User: The target is the LpdD-like chaperone-like domain-containing protein from Brockia lithotrophica.

Target sequence: MSAEGMGMPLRFSCGDGPYRVEALLVHAGEDVVIVVGGGTRPHVGALGIFVPEEPESSGKPFVRKGHREDEVVRRILRAVESRVRGAAVVTAGIHIDAATPGEIRRLLAHVDCLAEDIARYLERNLRAADNRKGR

Starting minibinder sequence: MYKIEPVDIIFKSDGSLLIQVKASRGKKYAIIPLKVKDGKLFVGEENIKRKGVSEEELEKLIDEASEFALEVAKELQ

Here is the predicted structure of the unmutated complex.
Amino acid sequence: MSAEGMGMPLRFSCGDGPYRVEALLVHAGEDVVIVVGGGTRPHVGALGIFVPEEPESSGKPFVRKGHREDEVVRRILRAVESRVRGAAVVTAGIHIDAATPGEIRRLLAHVDCLAEDIARYLERNLRAADNRKGR
Amino acid sequence: MYKIEPVDIIFKSDGSLLIQVKASRGKKYAIIPLKVKDGKLFVGEENIKRKGVSEEELEKLIDEASEFALEVAKELQ
Repeated sequence: MSAEGMGMPLRFSCGDGPYRVEALLVHAGEDVVIVVGGGTRPHVGALGIFVPEEPESSGKPFVRKGHREDEVVRRILRAVESRVRGAAVVTAGIHIDAATPGEIRRLLAHVDCLAEDIARYLERNLRAADNRKGR
Repeated sequence: MYKIEPVDIIFKSDGSLLIQVKASRGKKYAIIPLKVKDGKLFVGEENIKRKGVSEEELEKLIDEASEFALEVAKELQ
């Protein structure tokens, strides 16, 4: 797959029912854009970016007033930033009505599962690209 | 000759990859849902959608879609 091409969007899913989370990942050359959503009303509550030239870029996601998805963005960025050659953009928008602390913990566990699956894909994608070039 | 292309690719948390493959030729088509897990392929035969495709054609298209899905899975996993 070309490092500069755009590919078919890839979908990731963890959990079920009201605590299911999903991500859509798009390659834009060496960069990736990841949209995370949950529930029936996907939106953008938080946005973060990792840029290799500015490694601290991933530490301070933008979060919209009244939203708390910055922790979701951080968890995804931490999992992927060592596994991309370019930038990684993450947006997150998960609708949670009156969530209890236990429901939030369950949701975040599914986010961690999602982060793991995305990271595993990106690691394999990097290794496949290196094998085509490194020999 | 049918055009073979993916129309959905989903990574599931159990390690499986769900791929919907569309085979089309003119107004004829089949959408064949496939699952790949641990190098093993499963065809969702009860969920195949088709228009204008005979049973004989469909059997061949399932084989082609299966080969395509395994190739996609090797590239992505």

All structures and outcomes here are computed predictions rather than measurements, so real binding may differ.

Does binding rise after replacing I with K at binder position 9?

Advisor: No, it is predicted to fall. The replacement puts a positive charge at a hydrophobic position in the binder's first strand. Neither the starting design nor this mutant is placed reliably on the target, so contacts cannot explain the drop. The starting design remains the parent sequence.

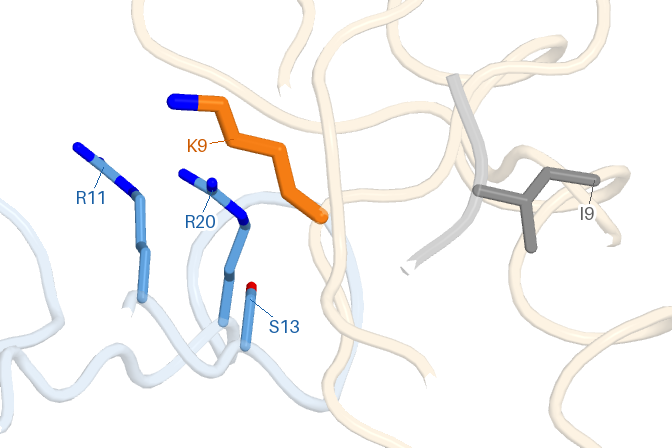
I to K at position 9 near target R11, S13 and R20, with the old binder laid onto the new pose, the old side chain gray, the new one orange and target residues blue. Only one of the repeated predictions is pictured each time, with dashes for its possible hydrogen bonds; the description keeps to bonds found in a majority of the models.

User: How does a mutant with P to V at position 6 and K to Y at position 12 compare with the parent sequence?

Advisor: It probably underperforms it. Both valine and tyrosine generally suit a strand like the one they enter, but the model still finds no convincing placement on the target.

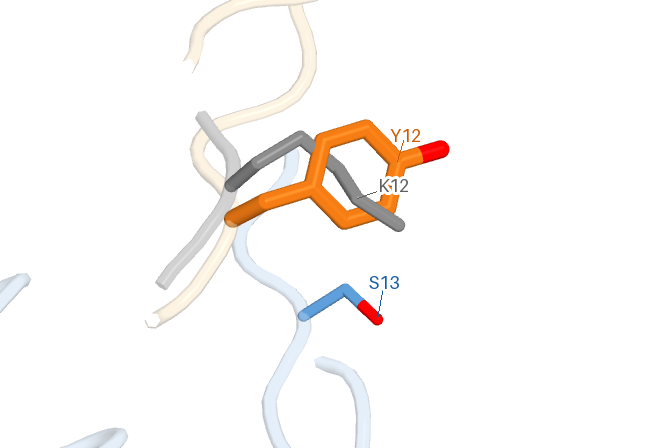
K to Y at position 12, with target S13.

User: What is the effect of K to T at position 12 and Q to D at position 77?

Advisor: Negative, by prediction. The strand loses a positive charge and the binder's last residue becomes acidic. The binding mode stays uncertain, and neither replacement can be singled out.

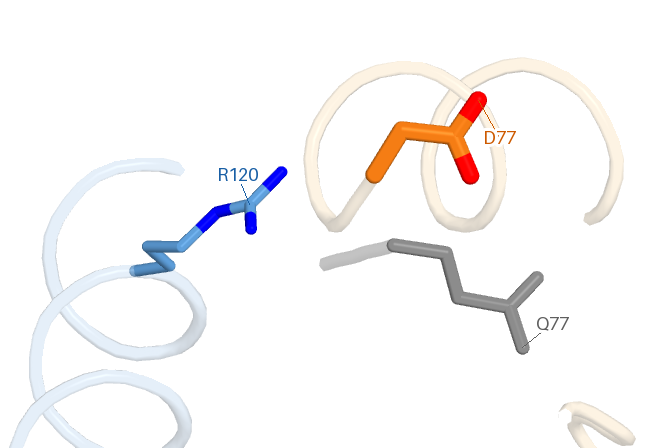
Q to D at position 77 with target R120, the old binder laid onto the new pose.

User: Is binding increased, decreased or unchanged by I to Y at position 9 with Q to R at position 77?

Advisor: Decreased, according to the model. This mutant adds an aromatic ring to the strand and a positive charge to the tail, with no dependable contacts to interpret.

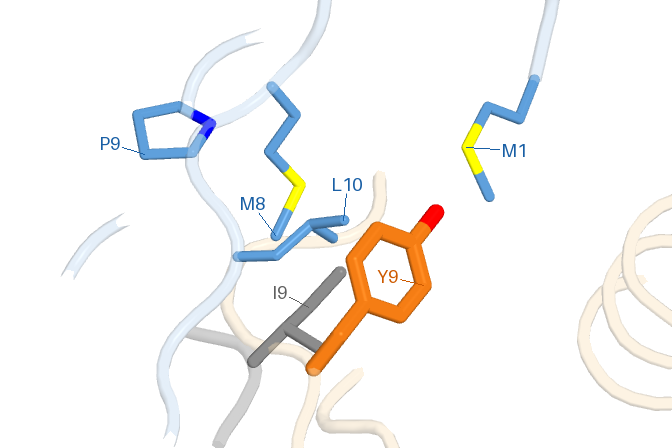
I to Y at position 9, with target M1, M8, P9 and L10.

User: Does binding rise after D to L at position 8 and Q to N at position 77?

Advisor: No, it is expected to fall. An acidic strand residue turns hydrophobic and the terminal side chain shortens, while the binder's position on the target remains unresolved.

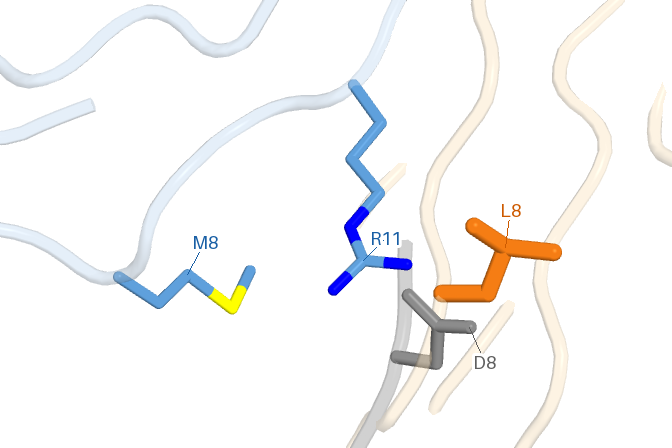
D to L at position 8, with target M8 and R11.

User: Evaluate F to W at position 11 against the parent sequence.

Advisor: The mutant probably does worse. Tryptophan keeps this strand position aromatic and makes it bulkier, but neither complex is modelled well enough to say whether size is the cause.

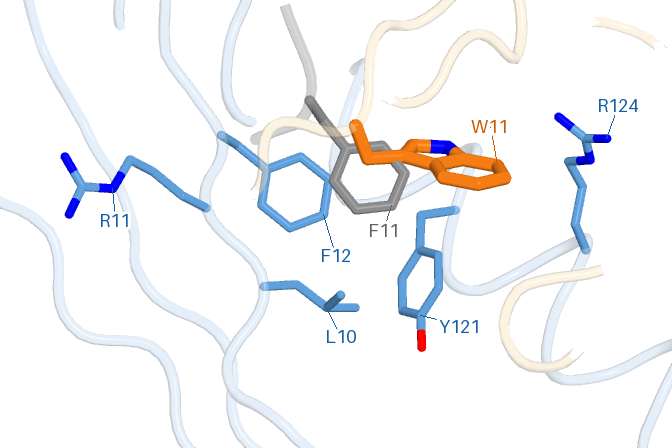
F to W at position 11, with target L10, R11, F12, Y121 and R124.

User: What's the effect of I to V at position 10 and Q to H at position 77?

Advisor: Negative, as computed. The strand residue becomes smaller but stays hydrophobic, and the tail gains an imidazole ring. No trustworthy interface emerges to account for the result.

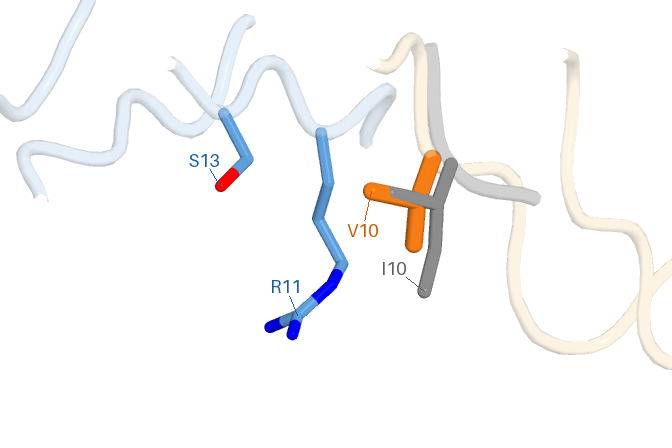
I to V at position 10, with target R11 and S13.

User: Classify the effect on binding of P to G at position 6 and Q to R at position 77.

Advisor: Predicted binding is decreased. Glycine allows much more backbone motion than proline, which may loosen the strand, but the tail changes too and the docking is too uncertain to tell.

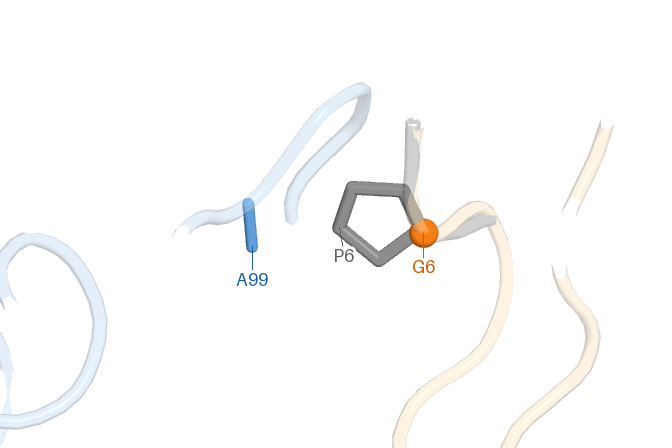
P to G at position 6 with target A99, the old binder laid onto the new pose.

User: Does binding rise with E to W at position 75 and L to Y at position 76?

Advisor: No, it falls in the prediction. Large aromatic side chains at the end of the binder's helix still yield no well-defined complex, so the cause is unclear. The parent sequence is still the starting design.

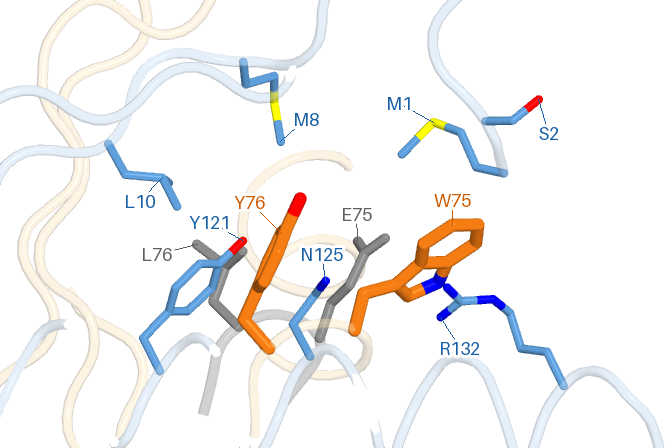
E to W at position 75 and L to Y at position 76, with target residues including M8, L10, Y121, N125 and R132.

User: How does I to Q at position 10 with V to Y at position 72 compare with the parent sequence?

Advisor: It probably outperforms it, and the binder now has a credible position on the target. Binder Q10, in the strand, lies against target R11, while binder Y72, in the helix, rests on target M1. A polar amide plausibly suits an arginine neighbor better than isoleucine does, although the replacements arrive together and neither can take the credit alone. This mutant becomes the parent sequence.

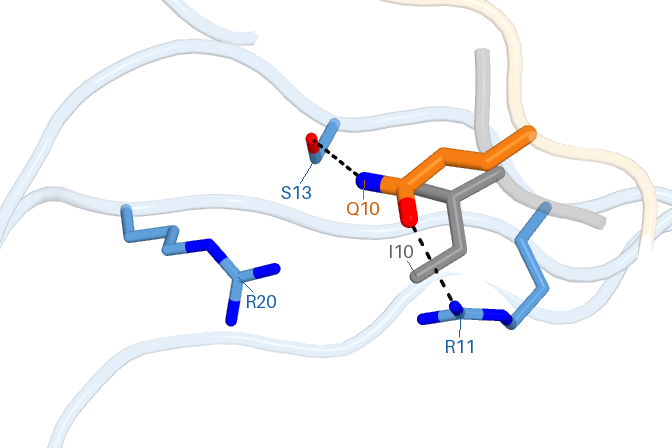
I to Q at position 10, with target R11, S13 and R20.

User: What is the effect of S to G at position 13 and Y to E at position 72?

Advisor: Positive, the model predicts. Binder S13, in a loop, only grazes target S13, C14, C113 and D117, whereas the glycine makes a backbone-to-backbone hydrogen bond with target S13. Its flexibility may let the main chains approach more easily.

Binder E72 gives up the contact with target M1 and finds no lasting partner, so the tyrosine appears dispensable. Elsewhere, binder Q77 gains a backbone hydrogen bond to target R124, and binder E75 loses its salt bridge with target R132. The replacements' contributions cannot be separated, and both carry forward in the new parent sequence.

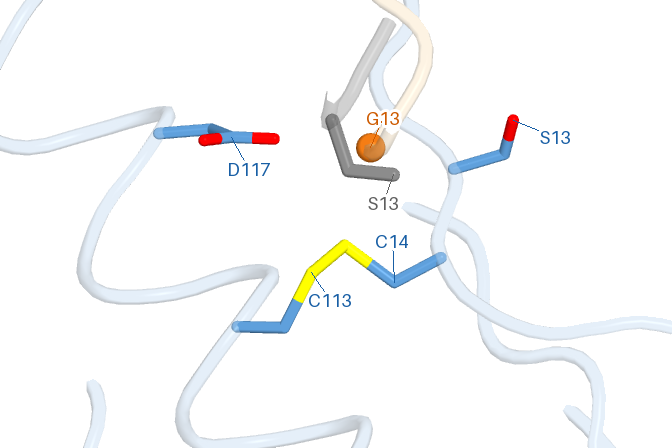
S to G at binder position 13, with target S13, C14, C113 and D117.

User: Is binding increased, decreased or unchanged by F to L at position 11?

Advisor: Greatly decreased, by prediction. Binder F11 sits against target L10, F12 and Y121, and its backbone hydrogen-bonds to those of target R11 and S13. With leucine, the binder no longer docks reliably. Hydrophobic character alone seems insufficient here, and shape or strand preference may matter.

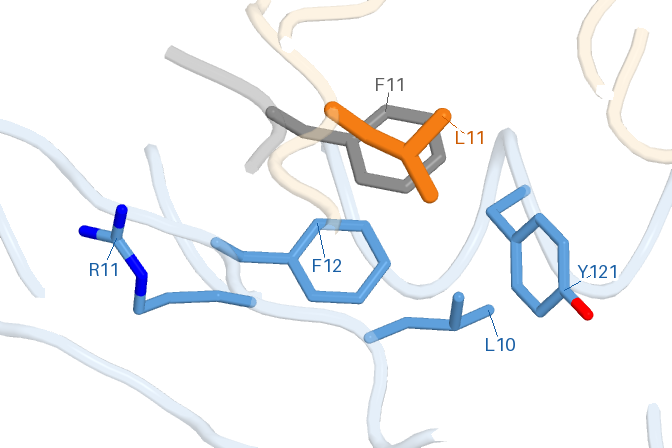
F to L at position 11, with target L10, R11, F12 and Y121.

User: Does binding rise after D to M at position 8?

Advisor: No, it is predicted to fall sharply. Binder D8 forms a salt bridge with target R11 that neutral methionine cannot make, and the mutant has no dependable placement. This suggests that the charge pair helps hold the strand in position.

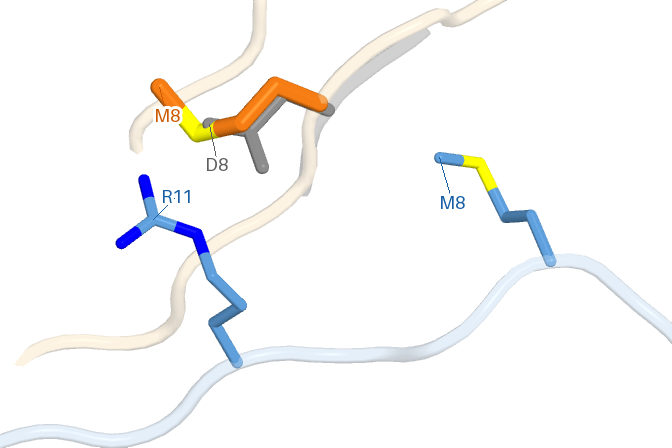
D to M at position 8 with target M8 and R11, the mutant laid onto the earlier design's pose.

User: Evaluate E to I at position 75 against the parent sequence.

Advisor: It probably matches it. Glutamate and isoleucine at this helix position both just brush target R124. The salt bridge to target R132 is already absent from the parent sequence, so there may be little to lose. The replacement is not carried forward.

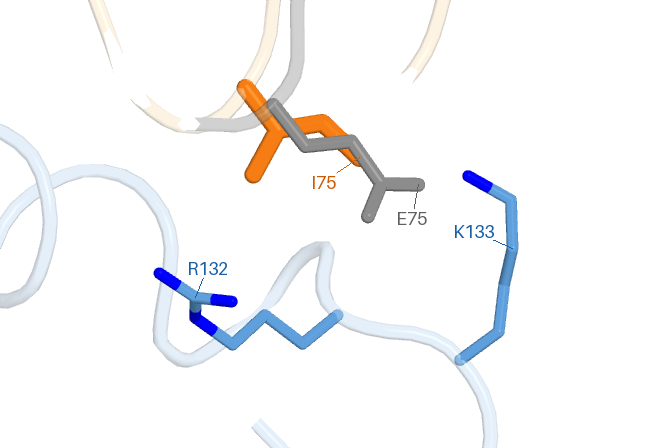
E to I at position 75, with target R132 and K133.

User: What's the effect of Q to K at position 10 and F to Y at position 11?

Advisor: Negative, and strongly so in the prediction. Binder Q10 lies along target R11 and hydrogen-bonds to it and to target S13, while binder F11 meets the hydrophobic patch. The mutant loses this defined arrangement. Lysine might be repelled by target R11, and tyrosine's hydroxyl might fit the patch poorly, but either or both could be responsible.

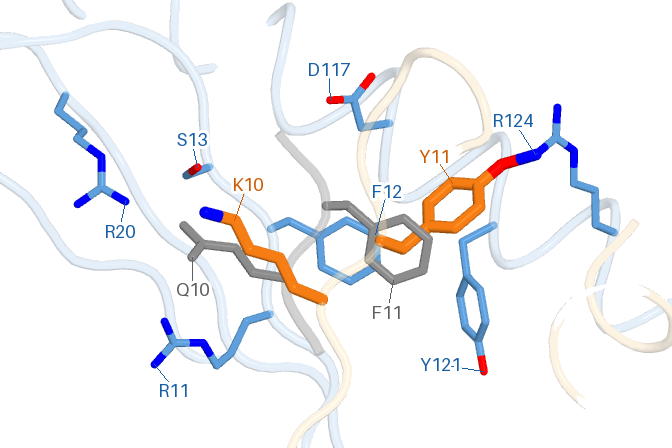
Q to K at position 10 and F to Y at position 11, with target residues including R11, F12, S13 and Y121.

User: Classify the effect of Q to D at position 77 on its own.

Advisor: Expected binding is decreased by a wide margin. Binder Q77 has a backbone hydrogen bond to target R124, and with aspartate the whole complex becomes uncertain. The contacts do not explain this, since aspartate has the same backbone atoms and would ordinarily complement an arginine. The parent sequence keeps Q77.

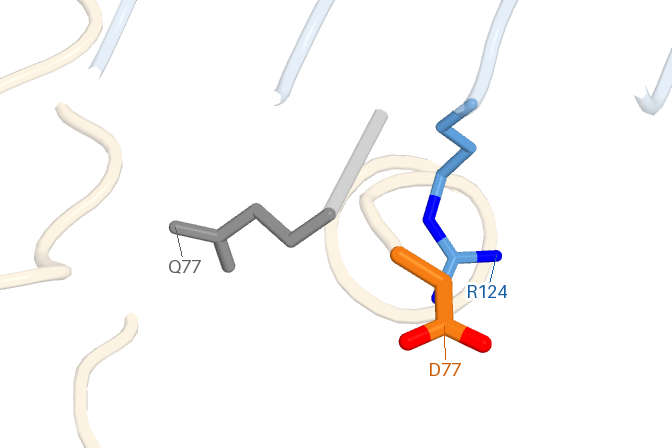
Q to D at position 77 with target R124, the mutant laid onto the earlier design's pose.

User: Does binding rise after F to V at position 11?

Advisor: Yes, predicted binding rises greatly. Like phenylalanine, valine contacts target L10, F12 and Y121 and pairs its backbone with target R11, but the binder shifts. Binder Q10, V11 and G13 no longer hydrogen-bond to target S13. In exchange, binder L76 settles against target L10, binder E75 gains a salt bridge and a backbone hydrogen bond with target R132, and binder K12 is no longer close to the like charge of target R20.

Valine is compact and branches at its beta carbon, which favors strands. It may steady the strand while letting the helix approach, in a way that the longer leucine and the aromatic residues do not. This mutant becomes the parent sequence.

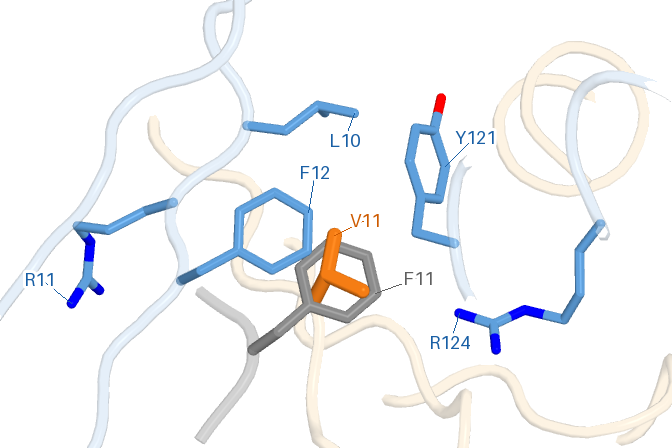
F to V at position 11, with target L10, R11, F12, Y121 and R124.

User: Which design is best overall?

Advisor: That valine mutant, which is predicted to bind far better than the start and has a confidently modelled interface. It carries I to Q at position 10, F to V at position 11, S to G at position 13 and, by way of tyrosine, V to E at position 72.

Final sequence: MYKIEPVDIQVKGDGSLLIQVKASRGKKYAIIPLKVKDGKLFVGEENIKRKGVSEEELEKLIDEASEFALEEAKELQ

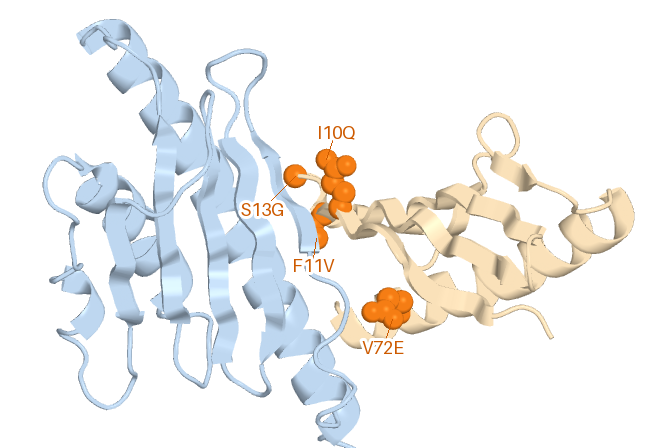
The whole final complex, with the target pale blue, the binder pale orange and side chains that differ from the start as orange spheres.

User: What does this target want from a binder?

Advisor: The predictions favor a strand that pairs with the backbone of target R11 through binder I9 and V11. The side chain of that arginine is met by an acid, binder D8, and a neutral hydrogen-bonding residue, binder Q10. Nonpolar residues alternate with these: binder P6 touches target M8, binder I9 covers target M8 and L10, and the small, beta-branched binder V11 fits against target L10, F12 and Y121.

The end of the helix and the tail complete the modelled interface. Acidic binder E75 pairs with target R132, although isoleucine does about as well before the binder shifts. Hydrophobic binder L76 rests on target L10 and makes a backbone hydrogen bond to target N125, and polar binder Q77 lies against target R124 and hydrogen-bonds to it. Binder G13 and E72 are favored only as a pair, and neither carries the final interface.

The predictions argue against methionine at binder position 8, lysine at 9, aspartate at 77, and leucine or an aromatic ring in place of valine at 11. Lysine at position 10 is also suspect, though it appears only alongside another replacement.